User: The target is a Txe/YoeB family addiction module toxin from Lactobacillales.

Target sequence: MIFENKQDVLQLAPTFVLKQHRSVTKKDVPELIKRGLKDEYDEILEILRRKPTAHVRSNEQLKNYKGLKKAHSMRINGKERVVFTIDKVNQIVWIWSAFGHYNDN

Starting minibinder: SDALRRRAEAKVASADGSDEDRARRVSMVREYARRTGGNDEKLASLLRTLESSESDQWLPLLDFQLSEEVF

In silico complex, binder last:
């Protein structure tokens, strides 16, 4: 895996539209704000608008996240991750989770 | 529009699966059309999403679309 420079990604033009699951809007983002993590989340959004496949913030493919194929995650910090899927044909990134555990409990 | 709604319904009904799964997919397309007032742009976007994804992803994507709000 070749790591990419985050600042180079942020210089690209945005080409993807983001869609955010209601639970992320209503629950996860408010929780991120409470924990002082909104700036990190916003940076991930700008990365996703530009190159959601970029090898930054420990971007990795997840196996079988809630029945989704090819789900990916980027780390907000050591504990929290943004979980997303990519529709390259329609240039949409779907944001499924941004807070809480997605591991088996 | 009725034409776009019917195309989306036919698309999600066409895949293999239980009768229950097919009915659920069709029901979710109908509910999306109802909530959006049959808006052509939103229905065309839904149809493109279904067409770009495999049938086993349609239920999670439909659920997302019913829960999604513009942010």
């Amino acid at each position: 895996m070749i790591f990419e420079n985050k600042q180079d990604v942020l210089q690209l033009a945005p080409t993807f539209v983001l869609k955010q699951h209601r639970s992320v809007t209503k629950k996860d983002v408010p929780e991120l704000i409470k924990r002082g993590l909104k700036d990190e989340y916003d940076e991930i959004l700008e990365i996703l608008r530009r190159k959601p496949t970029a090898h930054v913030r420990s971007n990795e493919q997840l196996k079988n996240y809630k029945g989704l194929k090819k789900a990916h995650s980027m780390r907000i910090n050591g504990k929290e991750r943004v979980v997303f899927t990519i529709d390259k044909v329609n240039q949409i990134v779907w944001i499924w989770s941004a807070f809480g555990h997605y591991n088996d409990n | 529009s009725d034409a776009l709604r019917r195309r989306a319904e036919a698309k999600v009904a066409s895949a293999d699966g239980s009768d229950e799964d097919r009915a659920r997919r069709v029901s979710m397309v109908r509910e999306y059309a109802r909530r959006t007032g049959g808006n052509d742009e939103k229905l065309a976007s839904l149809l493109r999403t279904l067409e770009s994804s495999e049938s086993d992803q349609w239920l999670p994507l439909l659920d997302f679309q019913l829960s999604e709000e513009v942010f």

Every structure and binding outcome here is a prediction, with no experimental measurement behind it.

Is predicted complex formation favoured or disfavoured by mutating the binder from P to L at position 60 and F to Y at position 71?

Advisor: Strongly favoured in the prediction, so this mutant becomes the running best. In helix 4, P60 rests against the target's L68 and W96, and L60 keeps both while also reaching G67. Leucine plausibly fills this hydrophobic patch better and suits a helix better than proline. At the binder's tail, F71 lies against the target's L18, K19 and Q20, whereas Y71 meets R22. Neither mutation can be credited alone.

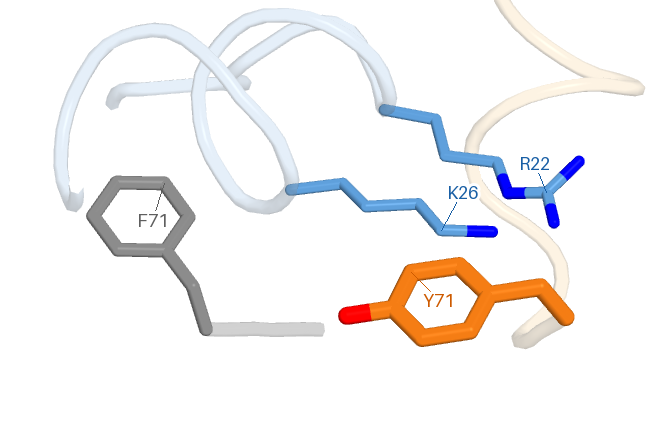
F to Y at position 71 near target R22 and K26, with the old binder laid onto the new pose, the old side chain gray, the new one orange and target residues blue. These views use one predicted model apiece and draw its polar contacts as dashes; the text counts only contacts that most of the models share.

User: How would F to L at position 64 change the binder's predicted engagement with the target?

Advisor: It weakens predicted engagement sharply. F64, in helix 4, nestles among the target's K19, Q20, H21, W94, I95 and W96. With leucine, the binder has no reliable placement. The site probably needs the size and flat face of the ring.

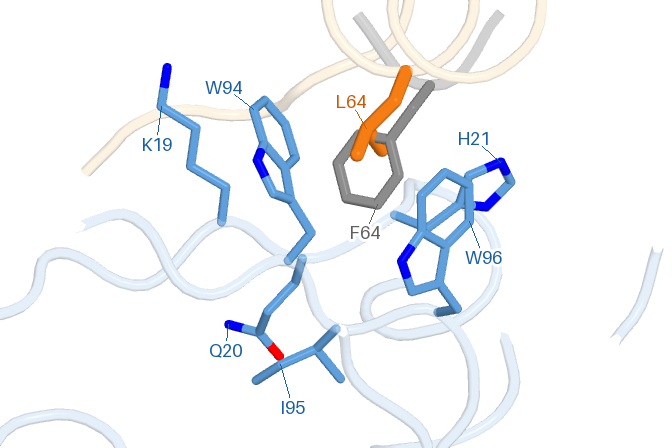
F to L at position 64, with target K19, Q20, H21, W94, I95 and W96.

User: With F to Y at position 64, would you expect a stronger or weaker binder?

Advisor: Much weaker, as predicted. Tyrosine keeps the ring, yet the model cannot settle on a bound arrangement. The added hydroxyl may be too bulky or too polar for the space beside the target's W94 and W96.

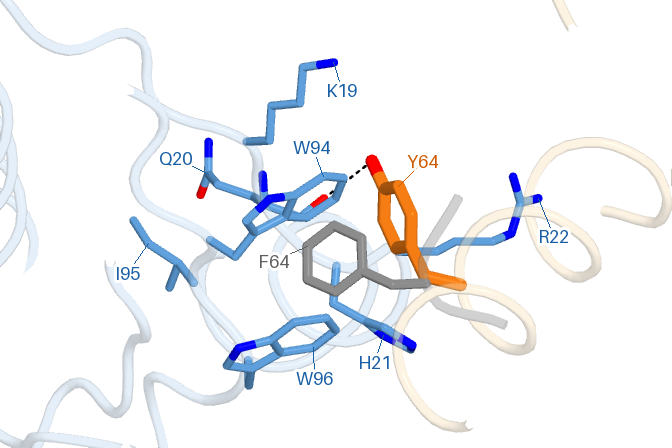
F to Y at position 64, with target K19, Q20, H21, R22, W94, I95 and W96.

User: True or false: with R to Y at position 48 and L to F at position 61, the binder is predicted to bind less well than the running best.

Advisor: True, predicted binding is far poorer. R48, in helix 3, makes a backbone hydrogen bond with the target's N90, and L61, in helix 4, leans on the target's W94 and W96. The mutant's position is uncertain. Phenylalanine could crowd the tryptophans, but either mutation may be responsible.

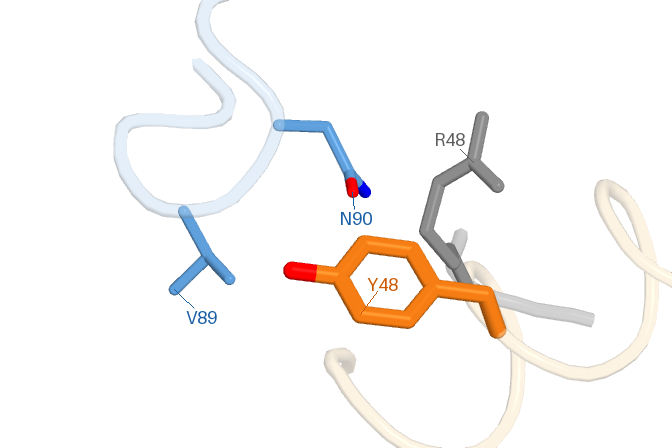
R to Y at position 48, with target V89 and N90.

User: Do L to R at position 60 and E to K at position 68 favour or disfavour the modelled complex?

Advisor: They heavily disfavour it, leaving no trustworthy model of the complex. Arginine brings charge to the hydrophobic patch that L60 covers. The binder's E68, in helix 4, touches the target's K19, which could repel a lysine. The two effects cannot be separated.

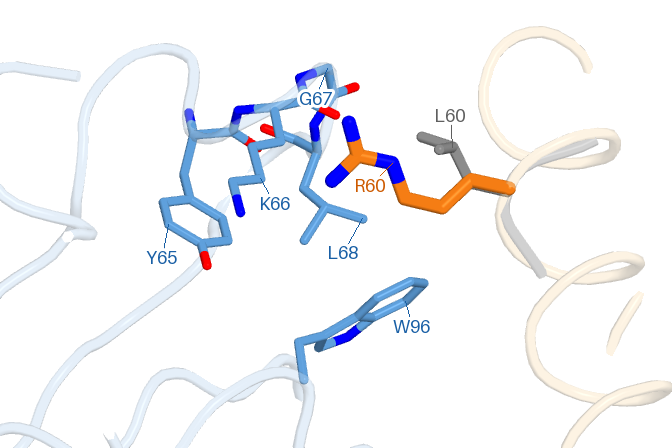
L to R at position 60, with the mutant laid onto the earlier design's pose, near target Y65, K66, G67, L68 and W96.

User: How would E to F at position 54 and L to Y at position 60 change predicted engagement?

Advisor: They weaken it greatly, and the predicted docking becomes unreliable. E54, in the loop before helix 4, forms a salt bridge with the target's K69 that phenylalanine cannot make. Tyrosine also puts a large ring where L60 fits. Either could account for the loss.

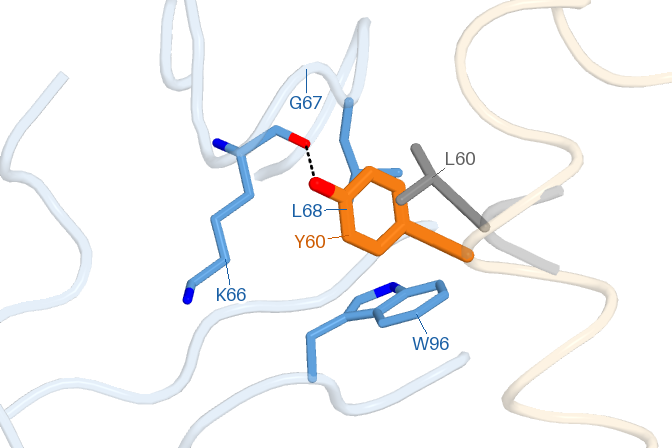
L to Y at position 60, with target K66, G67, L68 and W96.

User: Would F to D at position 64 give a stronger or weaker predicted binder?

Advisor: A far weaker one, with no dependable predicted pose. Aspartate is short and charged, so it probably leaves the space beside the target's tryptophans unfilled and is costly to bury. Like leucine and tyrosine, it does not substitute for F64.

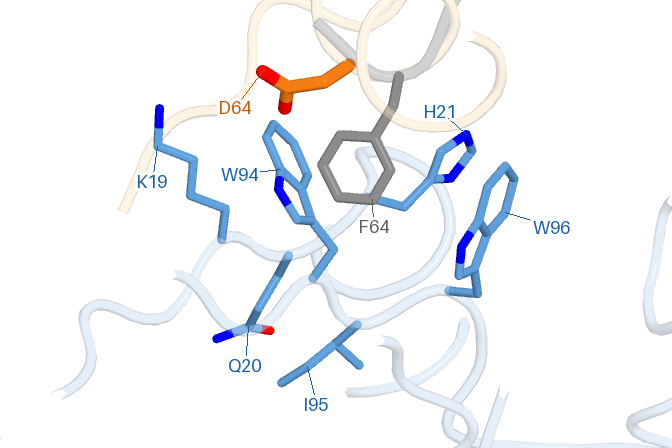
F to D at position 64, with target K19, Q20, H21, W94, I95 and W96.

User: True or false: with only L to Y at position 60, predicted binding falls below that of the running best.

Advisor: True, it is predicted to fall a long way. Even with the binder's E54 intact, the bound geometry is unresolved, so tyrosine alone is enough to do the damage. Its rigid ring seems a poor match for the patch at the target's G67, L68 and W96.

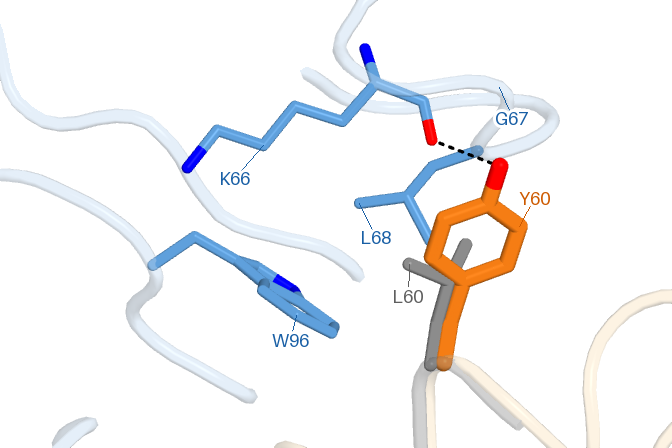
L to Y at position 60, with target K66, G67, L68 and W96.

User: Is predicted complex formation favoured or disfavoured by L to M at position 60 and E to A at position 68?

Advisor: Strongly disfavoured, with no convincing docking predicted. Methionine is hydrophobic but lacks the branched shape L60 presents to the target's L68 and W96. Alanine shortens the side chain that touches the target's K19. These contacts do not readily explain so large a drop, and neither mutation is isolated.

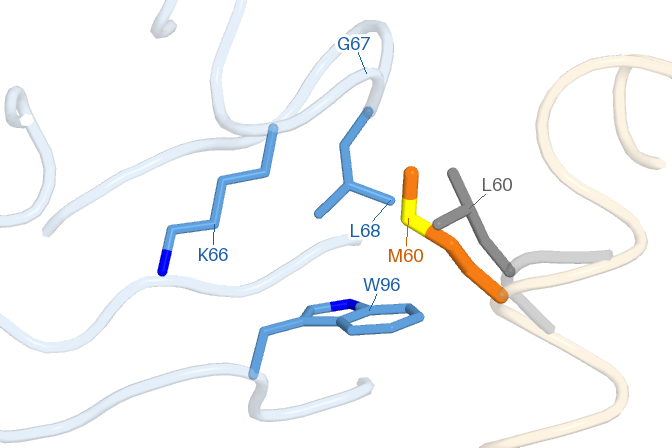
L to M at position 60, with target K66, G67, L68 and W96.

User: What do F to L at position 64 and Y to F at position 71 do to modelled engagement?

Advisor: They weaken it severely, and the model cannot place the binder with confidence. Position 64 loses its ring, and the tail residue beside the target's R22 loses its hydroxyl. L64 alone is already very damaging, so this says little about position 71.

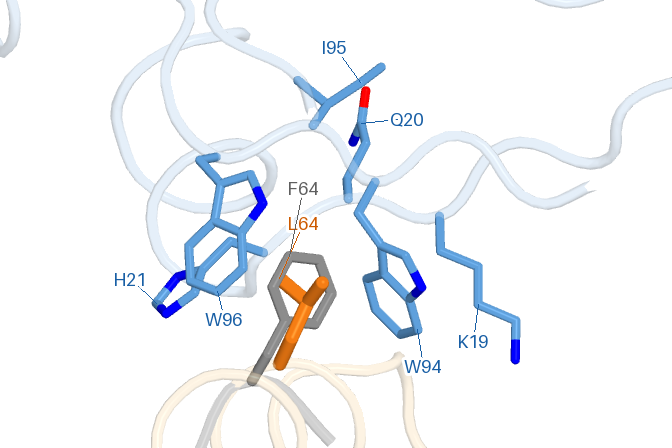
F to L at position 64, with target K19, Q20, H21, W94, I95 and W96.

User: With Q to M at position 65, would you expect a stronger or weaker binder?

Advisor: Much stronger in the prediction, and M65 joins the running best. Both side chains lie against the target's W94 from helix 4, but methionine replaces a polar amide with a flexible, nonpolar end that likely suits the indole ring better. Nearby, the binder's S67 gains a hydrogen bond to the backbone of the target's R22, and the binder's V70 now touches that arginine.

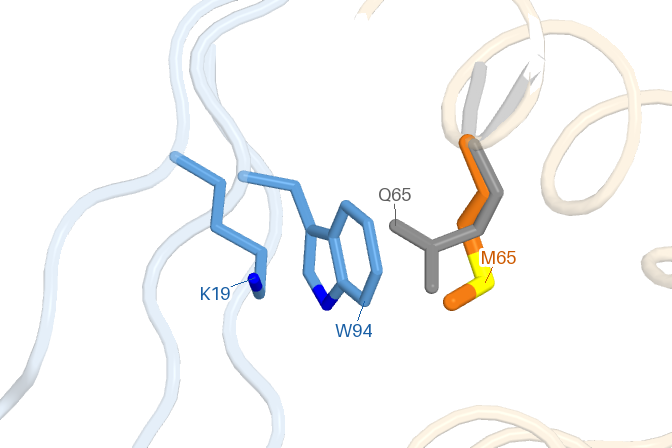
Q to M at position 65, with target K19 and W94.

User: True or false: with D to Q at position 56 and M to Y at position 65, the binder is expected to bind less well than the running best.

Advisor: True, far less well, and its predicted placement is doubtful. D56, in helix 4, forms a salt bridge with the target's K69, which neutral glutamine cannot keep. Tyrosine may also fit against the target's W94 less easily than M65. The blame cannot be divided.

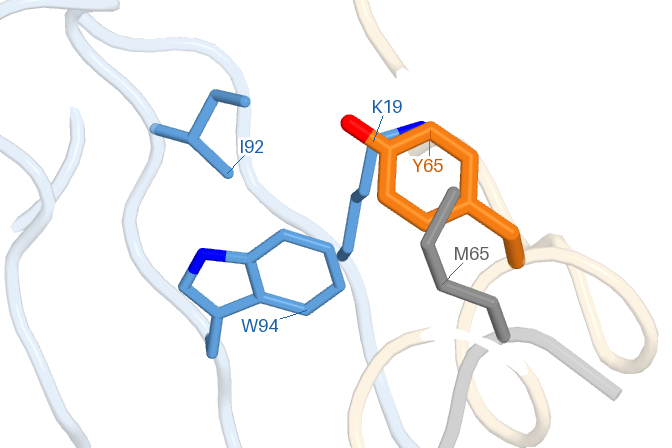
M to Y at position 65, with target K19, I92 and W94.

User: Does L to E at position 60 favour or disfavour the predicted complex?

Advisor: It strongly disfavours it, although a bound pose is still predicted. E60 touches the target's L68 and W96 but loses G67, while the binder's R48 gains a contact with the target's N90. The likely cost is a carboxylate pressed against hydrophobic side chains.

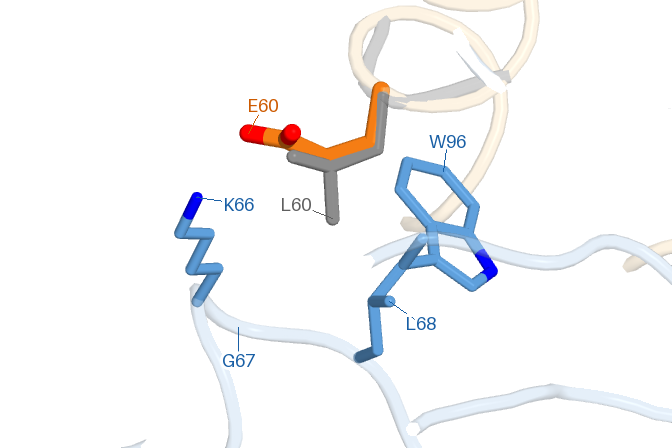
L to E at position 60, with target K66, G67, L68 and W96.

User: How would E to L at position 68 change predicted engagement?

Advisor: It strengthens predicted engagement, and the mutation enters the running best. The binder's E68 rests on the target's K19, whereas leucine only grazes K19 and Q20. The binder's S67 also gains packing against the target's R22. Leucine may help by steadying the end of helix 4, since its own contacts do not explain the gain.

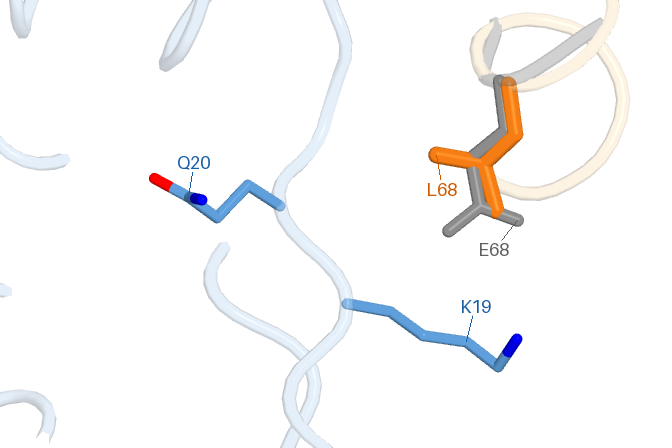
E to L at position 68, with target K19 and Q20.

User: Would T to N at position 49 and M to Q at position 65 make a stronger or weaker predicted binder?

Advisor: A much weaker one, whose predicted position is unclear. T49, in helix 3, and M65 both touch the target's W94, and both replacements are more polar. Returning to Q65 undoes an earlier gain, but designs with Q65 can still dock, so N49 may add to the loss.

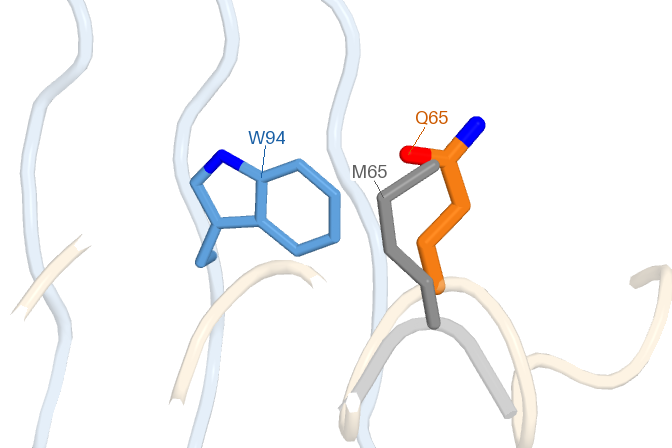
M to Q at position 65, with target W94.

User: True or false: with F to L at position 64 and S to E at position 67, predicted binding no longer matches the running best.

Advisor: True, it is predicted to be far worse, with no credible bound arrangement. The binder's S67, in helix 4, sits against the target's H21 and R22 and hydrogen bonds to the R22 backbone. Glutamate may be too long for that role, but losing F64 could explain the result by itself.

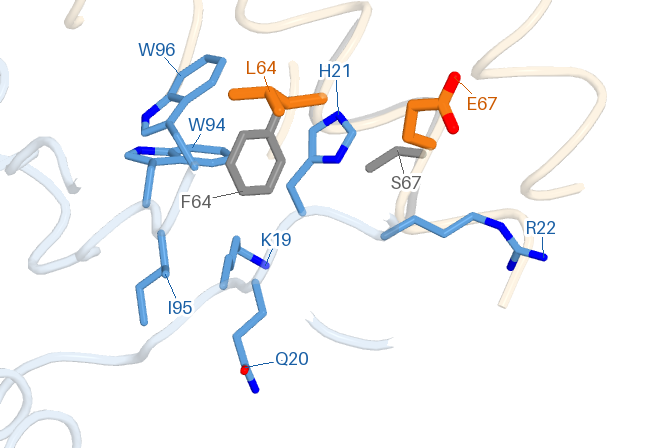
F to L at position 64 and S to E at position 67, with the mutant laid onto the earlier design's pose, near target K19, Q20, H21, R22, W94, I95 and W96.

User: Is predicted complex formation favoured or disfavoured by Q to R at position 57?

Advisor: Strongly disfavoured in the prediction. Q57, in helix 4, hydrogen bonds to the backbone of the target's G67 and K69 and lies against its L68 and K69. Arginine only brushes these residues, and the salt bridge between the binder's E54 and the target's K69 disappears. A longer, positive side chain probably misses the backbone and repels the lysine.

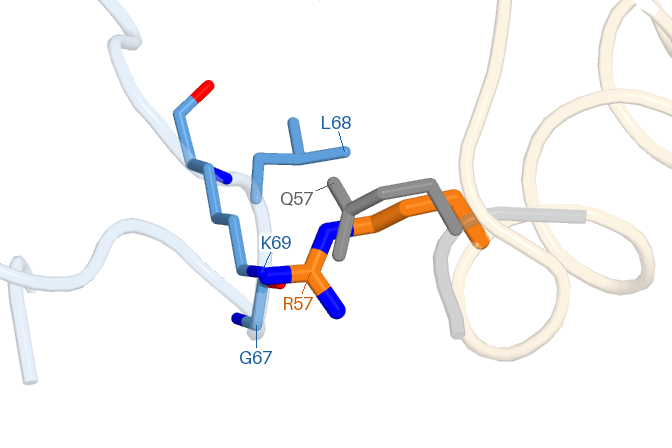
Q to R at position 57, with target G67, L68 and K69.

User: Which design is best overall, and what does this target want from a binder?

Advisor: The best design carries L60, M65, L68 and Y71. It is predicted to bind far better than the starting design, with a confidently modelled interface.

Its sequence is: SDALRRRAEAKVASADGSDEDRARRVSMVREYARRTGGNDEKLASLLRTLESSESDQWLLLLDFMLSLEVY

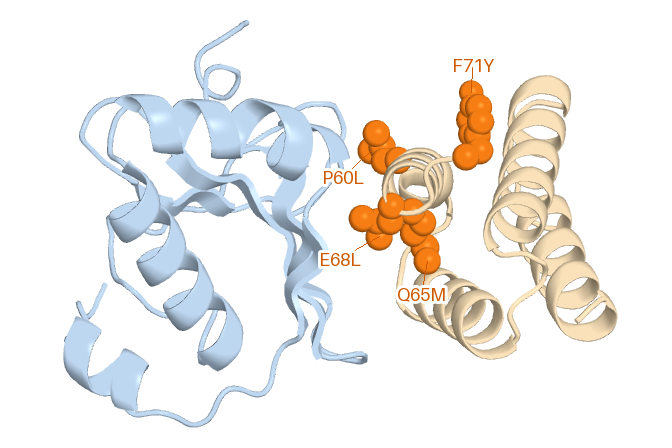
The whole final complex, with the target pale blue, the binder pale orange and side chains that differ from the start as orange spheres.

The predictions favour a closely fitted hydrophobic face on helix 4, set against the target's W94, W96 and L68. On the binder, that means phenylalanine at 64, leucine at 60 and methionine at 65, supported by L61 and T49. Leucine is also preferred to glutamate at 68, despite little direct contact. Y71 arrives only together with L60 and is not among the final contacts, so its value is uncertain.

Around this core, the models favour polar partners. The binder's Q57 bonds to the target's backbone, and its E54 and D56 pair with the target's K69. The binder's R48 and S52 meet the target's loop from D87 to N90, while its S67 and V70 meet the target's R22. Of these, only position 57 is changed on its own, so the case for the others rests mainly on their contacts.

The predictions argue against leucine, tyrosine or aspartate at binder position 64, tyrosine or glutamate at 60, and arginine at 57 beside the target's K69.